# Shaping a nanobody against a bacterial antitoxin

A tryptophan in a short helix near the N terminus marks the site on our target, a bacterial antitoxin. Beside it lie an isoleucine-bearing loop and a second helix. All structures and outcomes here come from computation, and none from experiment.

Target sequence: MRINWQNYISIDPEIHHGEPCISGTRIPVSMIVGSVADGMSFDEIIDSYPQLKKESVQAALAYAADVVRHDVFLPLAG

Starting nanobody: QVQLVESGGGLVQPGRSLRLSCAASGYTIRNRFMAWYRQAPGKQRELVASILNPSNAGYADSVKGRFTISRDNGKNTVYLQMNSLKPEDTAVYYCNVVGTEYWGQGTQVTVSS

Here is the predicted structure of the unmutated complex.
């Protein structure tokens, strides 16, 4: 069952020029997704960023998946 | 075709209010972060406010307490209520679907005596 990312991700205009971040942190979703893409496990990511929980990493991935799924039908894809 | 259309800008005196609207078509905004940006002459575009839902909205420090972002998913529309306007708020205001290149053409807000 996929986590509800909406409870874990927020945008603060003062943090990273409004990049989506894990709520209550300065950790961008893009950094988490990039870490997974680099081959880091969830445990390795959390060891590097102790503010994160397993749910934080899951939320970042769920958000990215939703963005990609909804944007696949953009005019440029045609 | 995806289109975002901003409206509600104008010339107002300091201390007055304006309400901006952004009507989206060809794209369902439900469950996406929506944002208002502004760009003053000679300055970089800056994020003013963002919203996912009523419990998840964020504001630039320069507008906190004066501006309120809201949305009506049934009308596929985002709003920016701008109270206590200052000359520093003078800019073109743009609506954006966060994470995409969907932008409106902008609406001019001018705050001057």
């Amino acid at each position: 069952m996929r986590i509800n990312w909406q409870n874990y991700i927020s945008i603060d205009p003062e943090i990273h020029h409004g990049e989506p971040c894990i709520s209550g942190t300065r950790i961008p979703v893009s950094m988490i997704v990039g870490s997974v893409a680099d081959g880091m496990s969830f445990d390795e990511i959390i060891d590097s960023y102790p503010q994160l929980k397993k749910e934080s990493v899951q939320a970042a991935l769920a958000y990215a998946a939703d963005v990609v799924r909804h944007d696949v039908f953009l005019p440029l894809a045609g | 075709q995806v289109q975002l259309v901003e409206s509600g800008g104008g010339l107002v005196q300091p201390g007055r209010s304006l309400r901006l609207s952004c009507a989206a078509s060809g794209y369902t905004i439900r469950n996406r972060f929506m944002a208002w940006y502004r760009q003053a002459p000679g300055k970089q575009r800056e994020l003013v406010a963002s919203i996912l839902n009523p419990s998840n909205a964020g504001y630039a420090d320069s507008v906190k307490g004066r501006f309120t972002i809201s949305r009506d998913n049934g009308k596929n529309t985002v709003y920016l209520q701008m109270n206590s306007l200052k000359p520093e708020d003078t800019a073109v205001y743009y609506c954006n679907v966060v994470g995409t290149e969907y932008w409106g053409q902008g609406t001019q807000v001018t705050v001057s005596s």

Residues are numbered sequentially along each chain, without an antibody numbering scheme. Each variant is made from the running best and compared with it.

## The Ile11 loop and Trp5 helix

The first variant, S50D with Y102H, is predicted to impair binding severely. In the starting design, CDR2's Ser50 rests against target Ile11 and hydrogen-bonds to its backbone, while CDR3's Tyr102 lies on target Leu74. The variant has no reliable pose. A carboxylate may be costly to bury beside isoleucine, but either mutation could be responsible.

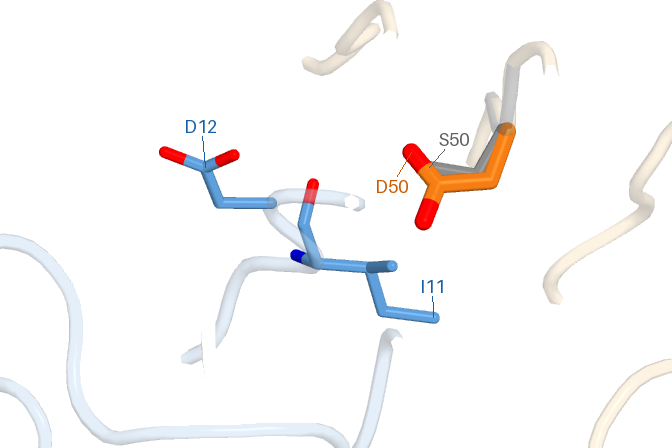
S50D overlaid on the earlier pose near target Ile11 and Asp12, with the old side chain gray, the new one orange and target residues blue. Dashes in these pictures mark polar contacts in a single prediction; only those that persist from model to model count as bonds in the text.

With F33Y and Y59N, computed binding goes down sharply. CDR1's Phe33 nestles among target Trp5, Ile9, Ser10, Ile11 and Tyr63, whereas CDR2's Tyr59 only grazes target Asp12 and Pro13. The model cannot place this variant with confidence. Possibly the largely hydrophobic pocket has no room or partner for an added hydroxyl.

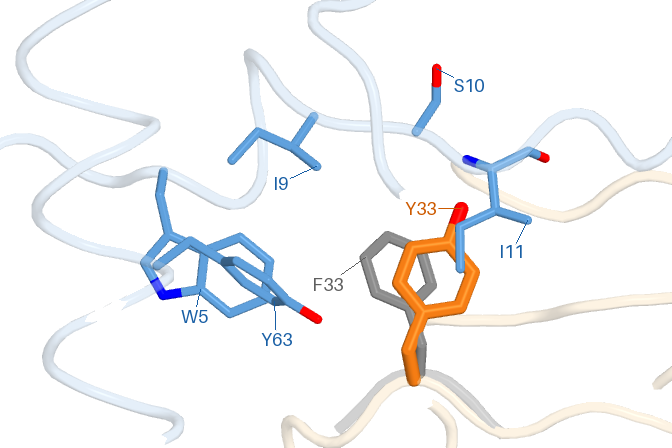
F33Y overlaid on the earlier pose among target Trp5, Ile9, Ser10, Ile11 and Tyr63.

L52K and N56G, both in CDR2, score far below the running best. Binder Leu52 covers target Trp5 and Gln6, and binder Asn56 hydrogen-bonds to the backbone of target Gln6 and Ile9 while leaning on Ser10. No dependable pose emerges. Lysine brings charge to a hydrophobic contact and glycine removes the bonding amide, so both are plausible causes.

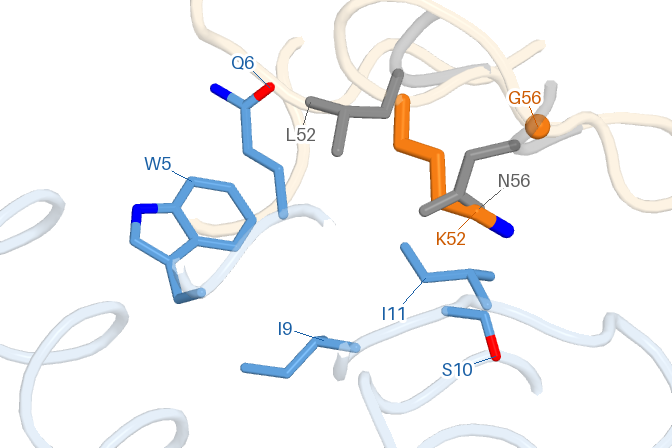
L52K and N56G overlaid on the earlier pose beside target Trp5, Gln6, Ile9, Ser10 and Ile11.

Predicted affinity increases with R30S and S50T. CDR1 position 30 makes no lasting target contact as either residue. Binder Thr50 keeps serine's hydrogen bond and packing at target Ile11, adding a methyl group that may suit this nonpolar neighbor. Binder Tyr27 also settles against target His70. The credit cannot be divided, and both mutations enter the running best.

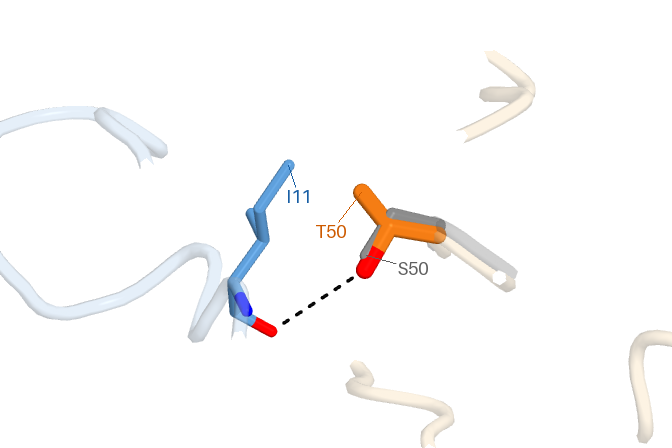
S50T next to target Ile11.

T28S with T50S is predicted to be harmless, with no clear benefit. CDR1 position 28, previously without a steady contact, gains a hydrogen bond from its backbone to target His70. Binder Ser50 still touches target Ile11 but loses its hydrogen bond, and binder Tyr102 leaves target Leu74. Either these effects offset each other or threonine's methyl matters little. The running best keeps both threonines.

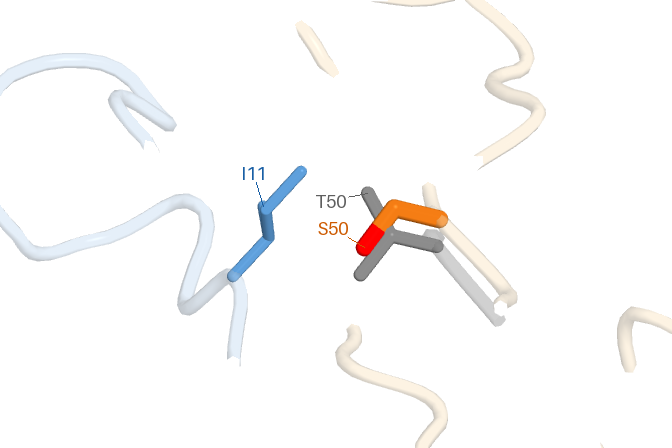
T50S next to target Ile11.

The pairing of F33H and Y102R is predicted to be very harmful. Binder His33 retains target Trp5, Ile9 and Ile11 but gives up Ser10 and Tyr63. Binder Arg102 merely brushes target Val72, where tyrosine lay on Leu74. Binder Arg32 and Asn56 also lose their packing on target Val67 and Ser10, respectively. A smaller, more polar ring probably fills the pocket less well.

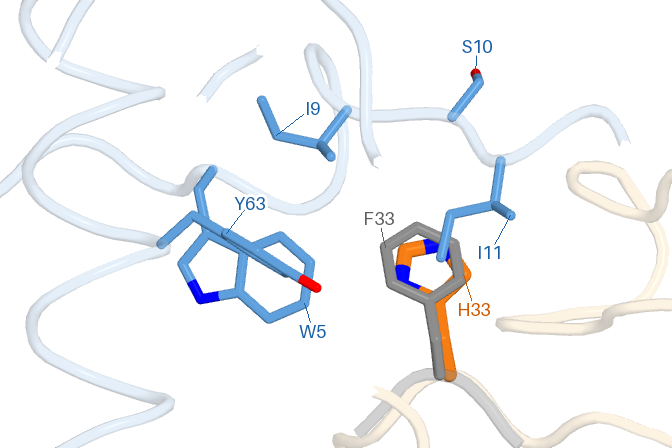
F33H among target Trp5, Ile9, Ser10, Ile11 and Tyr63.

## The CDR2 face

L52Y plus G58F produces a large decrease in predicted affinity. Binder Tyr52 hydrogen-bonds to target Gln6 but abandons Trp5. In CDR2, Gly58 hardly reaches the target, while Phe58 presses on target Ser10, Ile11 and Asp12. Meanwhile, binder Asn31 loses its bond to target Gln6, and binder Arg32 and Phe33 lose some packing. The new rings may gain their contacts by pushing neighbors out of place.

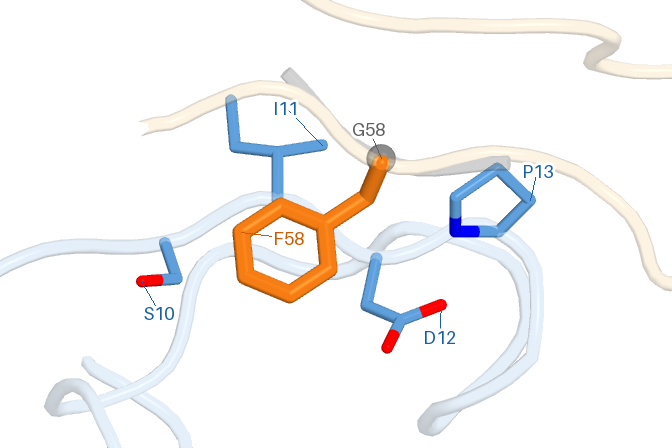
G58F beside target Ser10, Ile11, Asp12 and Pro13.

Computed binding falls steeply for N31Q with N56L. CDR1's Asn31 hydrogen-bonds to target Gln6, but the longer glutamine only skims Trp5 and Gln6. Binder Leu56 still rests on target Ser10, yet its side chain cannot make asparagine's bonds to the target backbone. Binder Tyr27 and Tyr102 lose their packing too. These sites seem to depend on both polarity and reach.

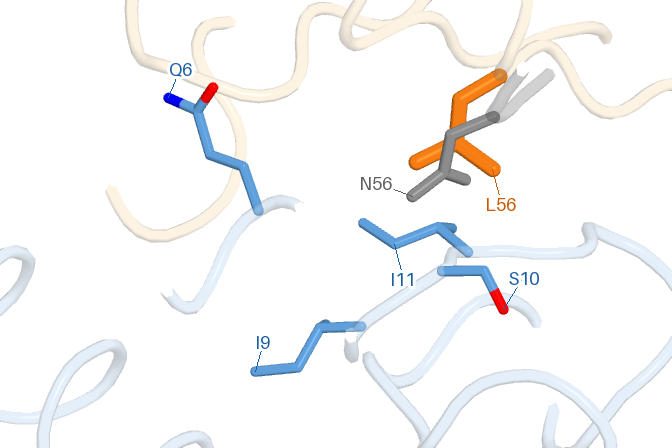
N56L near target Gln6, Ile9, Ser10 and Ile11.

N53S and G58I together are predicted to impair binding greatly. Both original CDR2 residues make only glancing contact, Asn53 with target Gln6 and Gly58 with target Ile11 and Pro13. The variant lacks a trustworthy pose, so contacts cannot explain the drop. As with phenylalanine, position 58 may have too little space for the side chain.

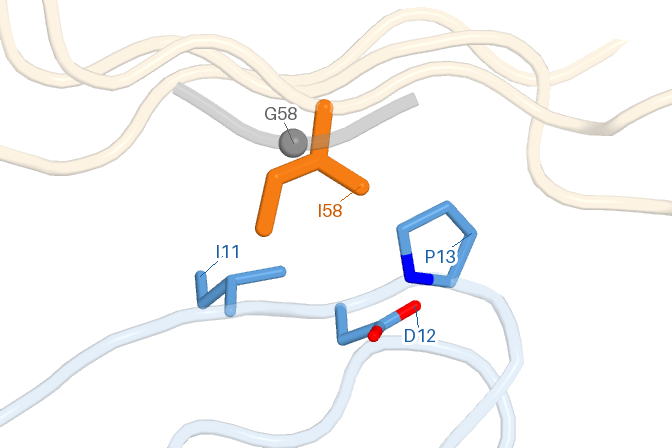
G58I near target Ile11, Asp12 and Pro13.

## CDR3 and the pocket beside Tyr63

T100R with Y102N scores about level with the running best. In CDR3, Thr100 grazes target Asp71 and Tyr102 lies on target Leu74, but neither replacement holds a steady contact. Binder Tyr27 and Arg32 also release target His70 and Val67, respectively. This edge of the interface appears forgiving. Neither mutation is kept.

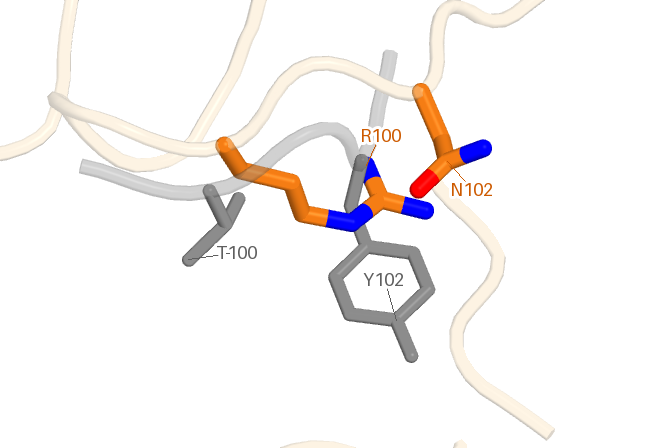
Y102N and T100R, with the old binder overlaid on the new pose and no target residue close enough to draw.

For F33Y combined with N56S, predicted affinity decreases dramatically, and the pose is uncertain. Tyrosine again adds a hydroxyl to the binder ring that sits between target Trp5, Ile11 and Tyr63. Serine at binder position 56 may be too short to reach the backbone of target Gln6 and Ile9. Both tyrosine variants fare poorly, though neither tests that mutation alone.

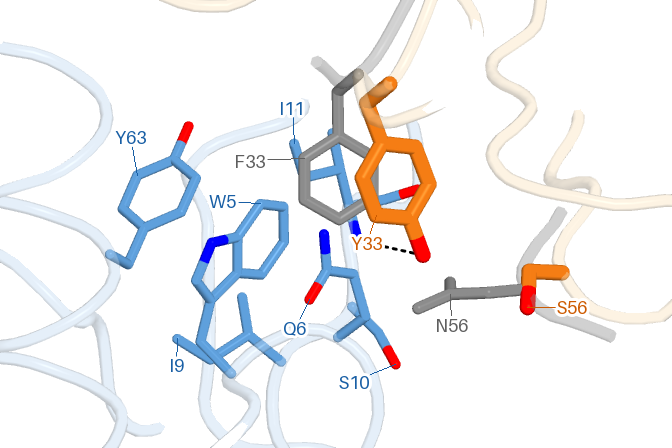
F33Y and N56S near target Trp5, Gln6, Ile9, Ser10, Ile11 and Tyr63.

Y59F with G99N is predicted to improve binding. Binder Phe59 brushes target Asp12 and Pro13 just as tyrosine does. In CDR3, Gly99 scarcely touches target Asp71, whereas Asn99 hydrogen-bonds to target Tyr63 and nestles against that residue and Val67. This new foothold on the helix is the likelier source of the gain, which comes despite the loss of binder Thr50's hydrogen bond and Tyr102's packing. Both mutations are carried forward.

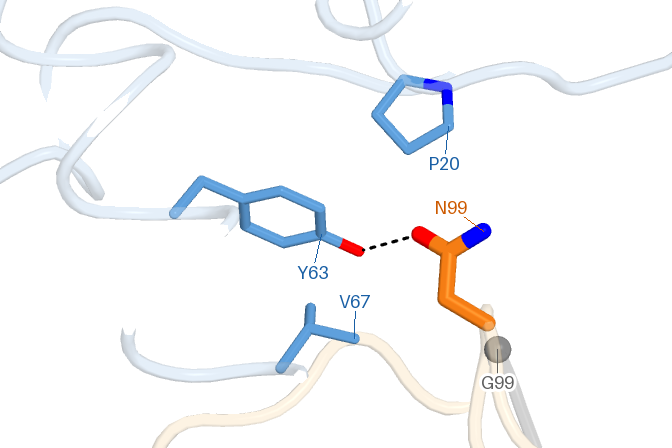
G99N near target Pro20, Tyr63 and Val67.

## Around Trp5 and Gln6

F33P and S55D score well below the new running best, by a large margin. Binder Pro33 reaches only target Trp5 and Ile11, and CDR2 position 55 has no lasting contact before or after. Binder Arg32 gains a salt bridge to target Asp66 and binder Thr50 recovers its hydrogen bond, but binder Leu52 and Asn56 lose packing. These gains apparently cannot compensate for a poorly filled pocket.

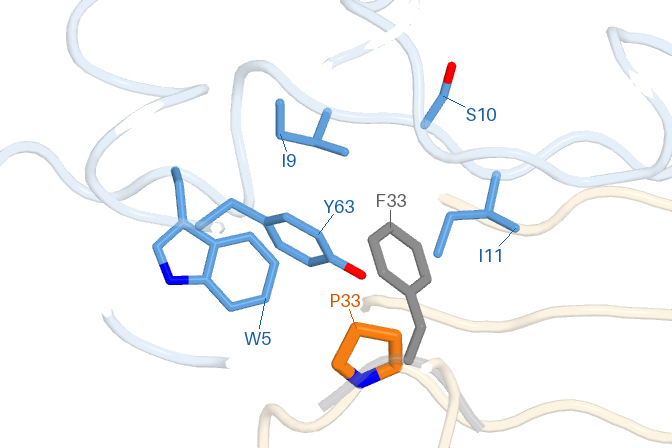
F33P among target Trp5, Ile9, Ser10, Ile11 and Tyr63.

Computed binding goes down with L52V and N53D. Binder Val52 still touches target Trp5 and Gln6, and binder Asp53 grazes Gln6 as asparagine does. Binder Thr50 and Asn56 regain hydrogen bonds to the target backbone, while binder Asn99 no longer packs against target Tyr63. The shorter valine may seat the nanobody differently, although the added charge could also matter.

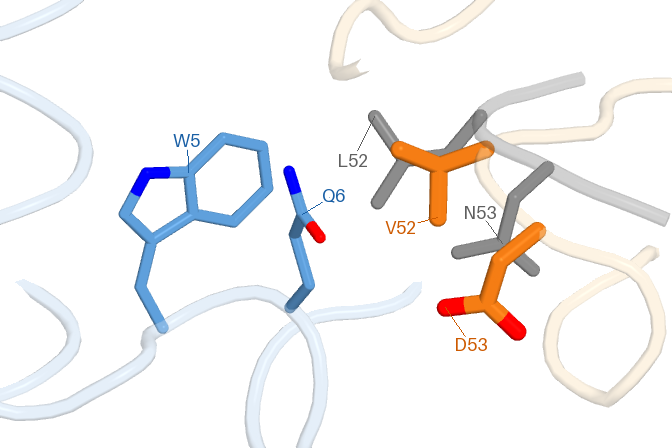
L52V and N53D beside target Trp5 and Gln6.

L52I together with Y102S is predicted to be harmful. Binder Ile52 keeps leucine's partners, and binder Ser102 drops tyrosine's faint contact with target His70 and Val72. Binder Asn31, Thr50 and Asn53 gain hydrogen bonds, yet Asn99 again loses its packing on target Tyr63. Since position 102 tolerates asparagine in an earlier variant, the branching of isoleucine is the likelier cause.

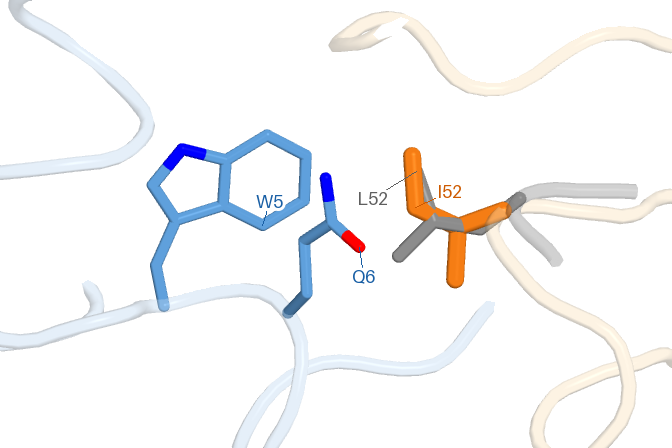
L52I beside target Trp5 and Gln6.

## CDR1 and the His70 helix

The variant carrying G26M and T100S is predicted to be helpful. CDR1's Gly26 skims target Val72 and Phe73, while Met26 has no steady contact. Binder Ser100 lightly touches target Asp71, where threonine now has no lasting partner. The contacts do not explain the gain. Both mutations join the running best.

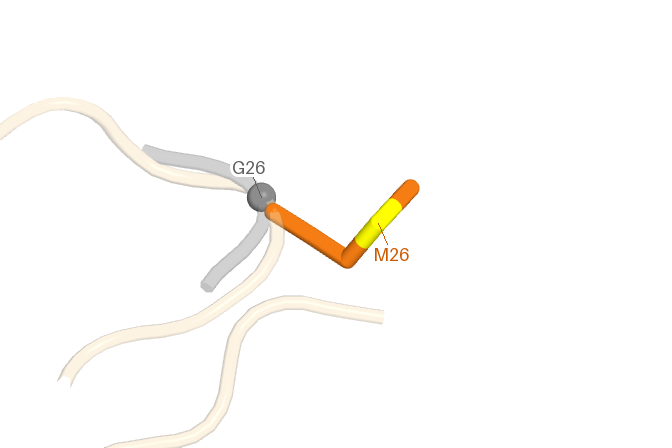
G26M, with no target residue close enough to draw.

Introducing N31Y and N56I makes predicted affinity decrease sharply. In the running best, binder Asn31 hydrogen-bonds to target Gln6 and Asp66, and binder Asn56 to the backbone of target Ile9. The variant has no convincing pose. Tyrosine is probably too bulky to take over the first role, and isoleucine has no polar group for the second.

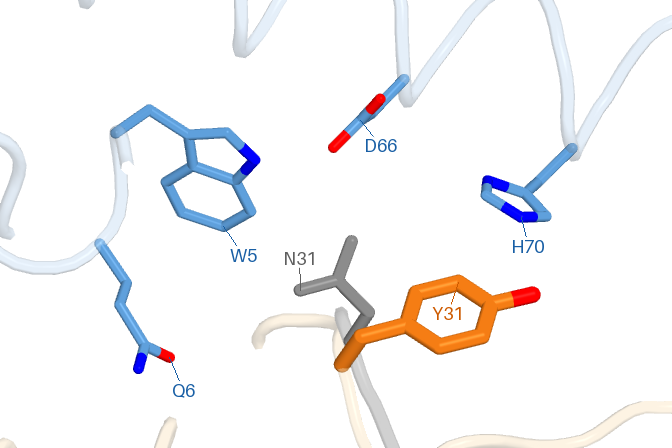
N31Y near target Trp5, Gln6, Asp66 and His70.

N31W with R32S is predicted to impair binding heavily. Binder Trp31 only brushes target Trp5, giving up the bonds to Gln6 and Asp66. Binder Ser32 has no steady contact, where arginine's long side chain lies along target Val67 and His70. Binder Thr50 regains its hydrogen bond, but Tyr27 and Asn99 lose packing. CDR1 seems to lose much of its hold on the helix.

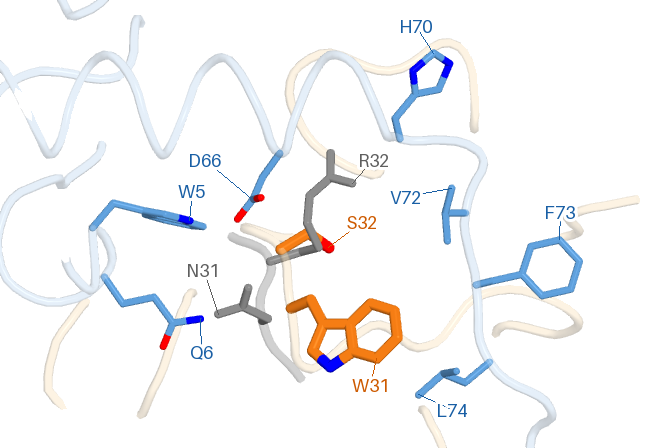
N31W and R32S near target Trp5, Gln6, Asp66, His70, Val72, Phe73 and Leu74.

## The whole interface

The best design carries G26M, R30S, S50T, Y59F, G99N and T100S. It scores far above the starting nanobody, and its modelled interface is confident.

Final sequence: QVQLVESGGGLVQPGRSLRLSCAASMYTISNRFMAWYRQAPGKQRELVATILNPSNAGFADSVKGRFTISRDNGKNTVYLQMNSLKPEDTAVYYCNVVNSEYWGQGTQVTVSS

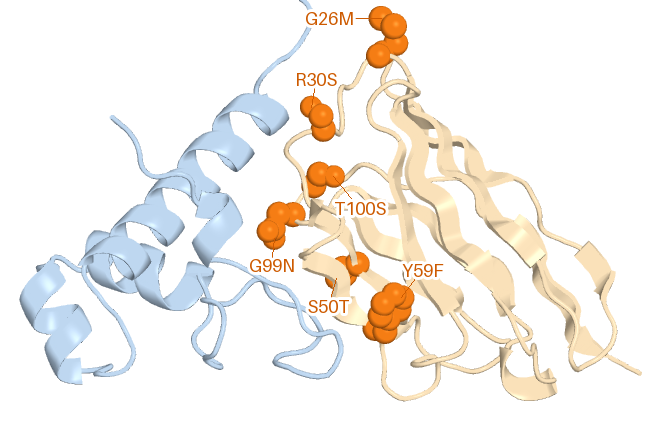
The final complex, with the target pale blue, the binder pale orange and side chains that differ from the start as orange spheres.

The predictions favor a hydrophobic center, with binder Phe33 in the pocket lined by target Trp5, Ile9, Ile11 and Tyr63, and binder Leu52 over target Trp5 and Gln6. At binder position 50, they favor a small, neutral threonine or serine against target Ile11. Binder Val98 on target Ile11, Leu47 on target Pro13 and Asp61 at target Glu14 also contribute contacts, but are never varied.

Around that center, the predictions favor short amides. Binder Asn31 bonds to target Gln6 and Asp66, Asn56 to the target backbone at Ile9, and Asn99 to target Tyr63. Binder Arg32 and Tyr27 supply larger side chains that lie against the His70 helix, while positions 100 and 102 appear less demanding.

The predictions disfavor variants with a polar ring or proline at binder position 33, charge at 50, any of the tested replacements for Leu52 or Asn56, or added bulk at 31 or 58. Because mutations come in pairs, each of these preferences is an inference. Across the variants, extra hydrogen bonds do not make up for disturbed packing at the center.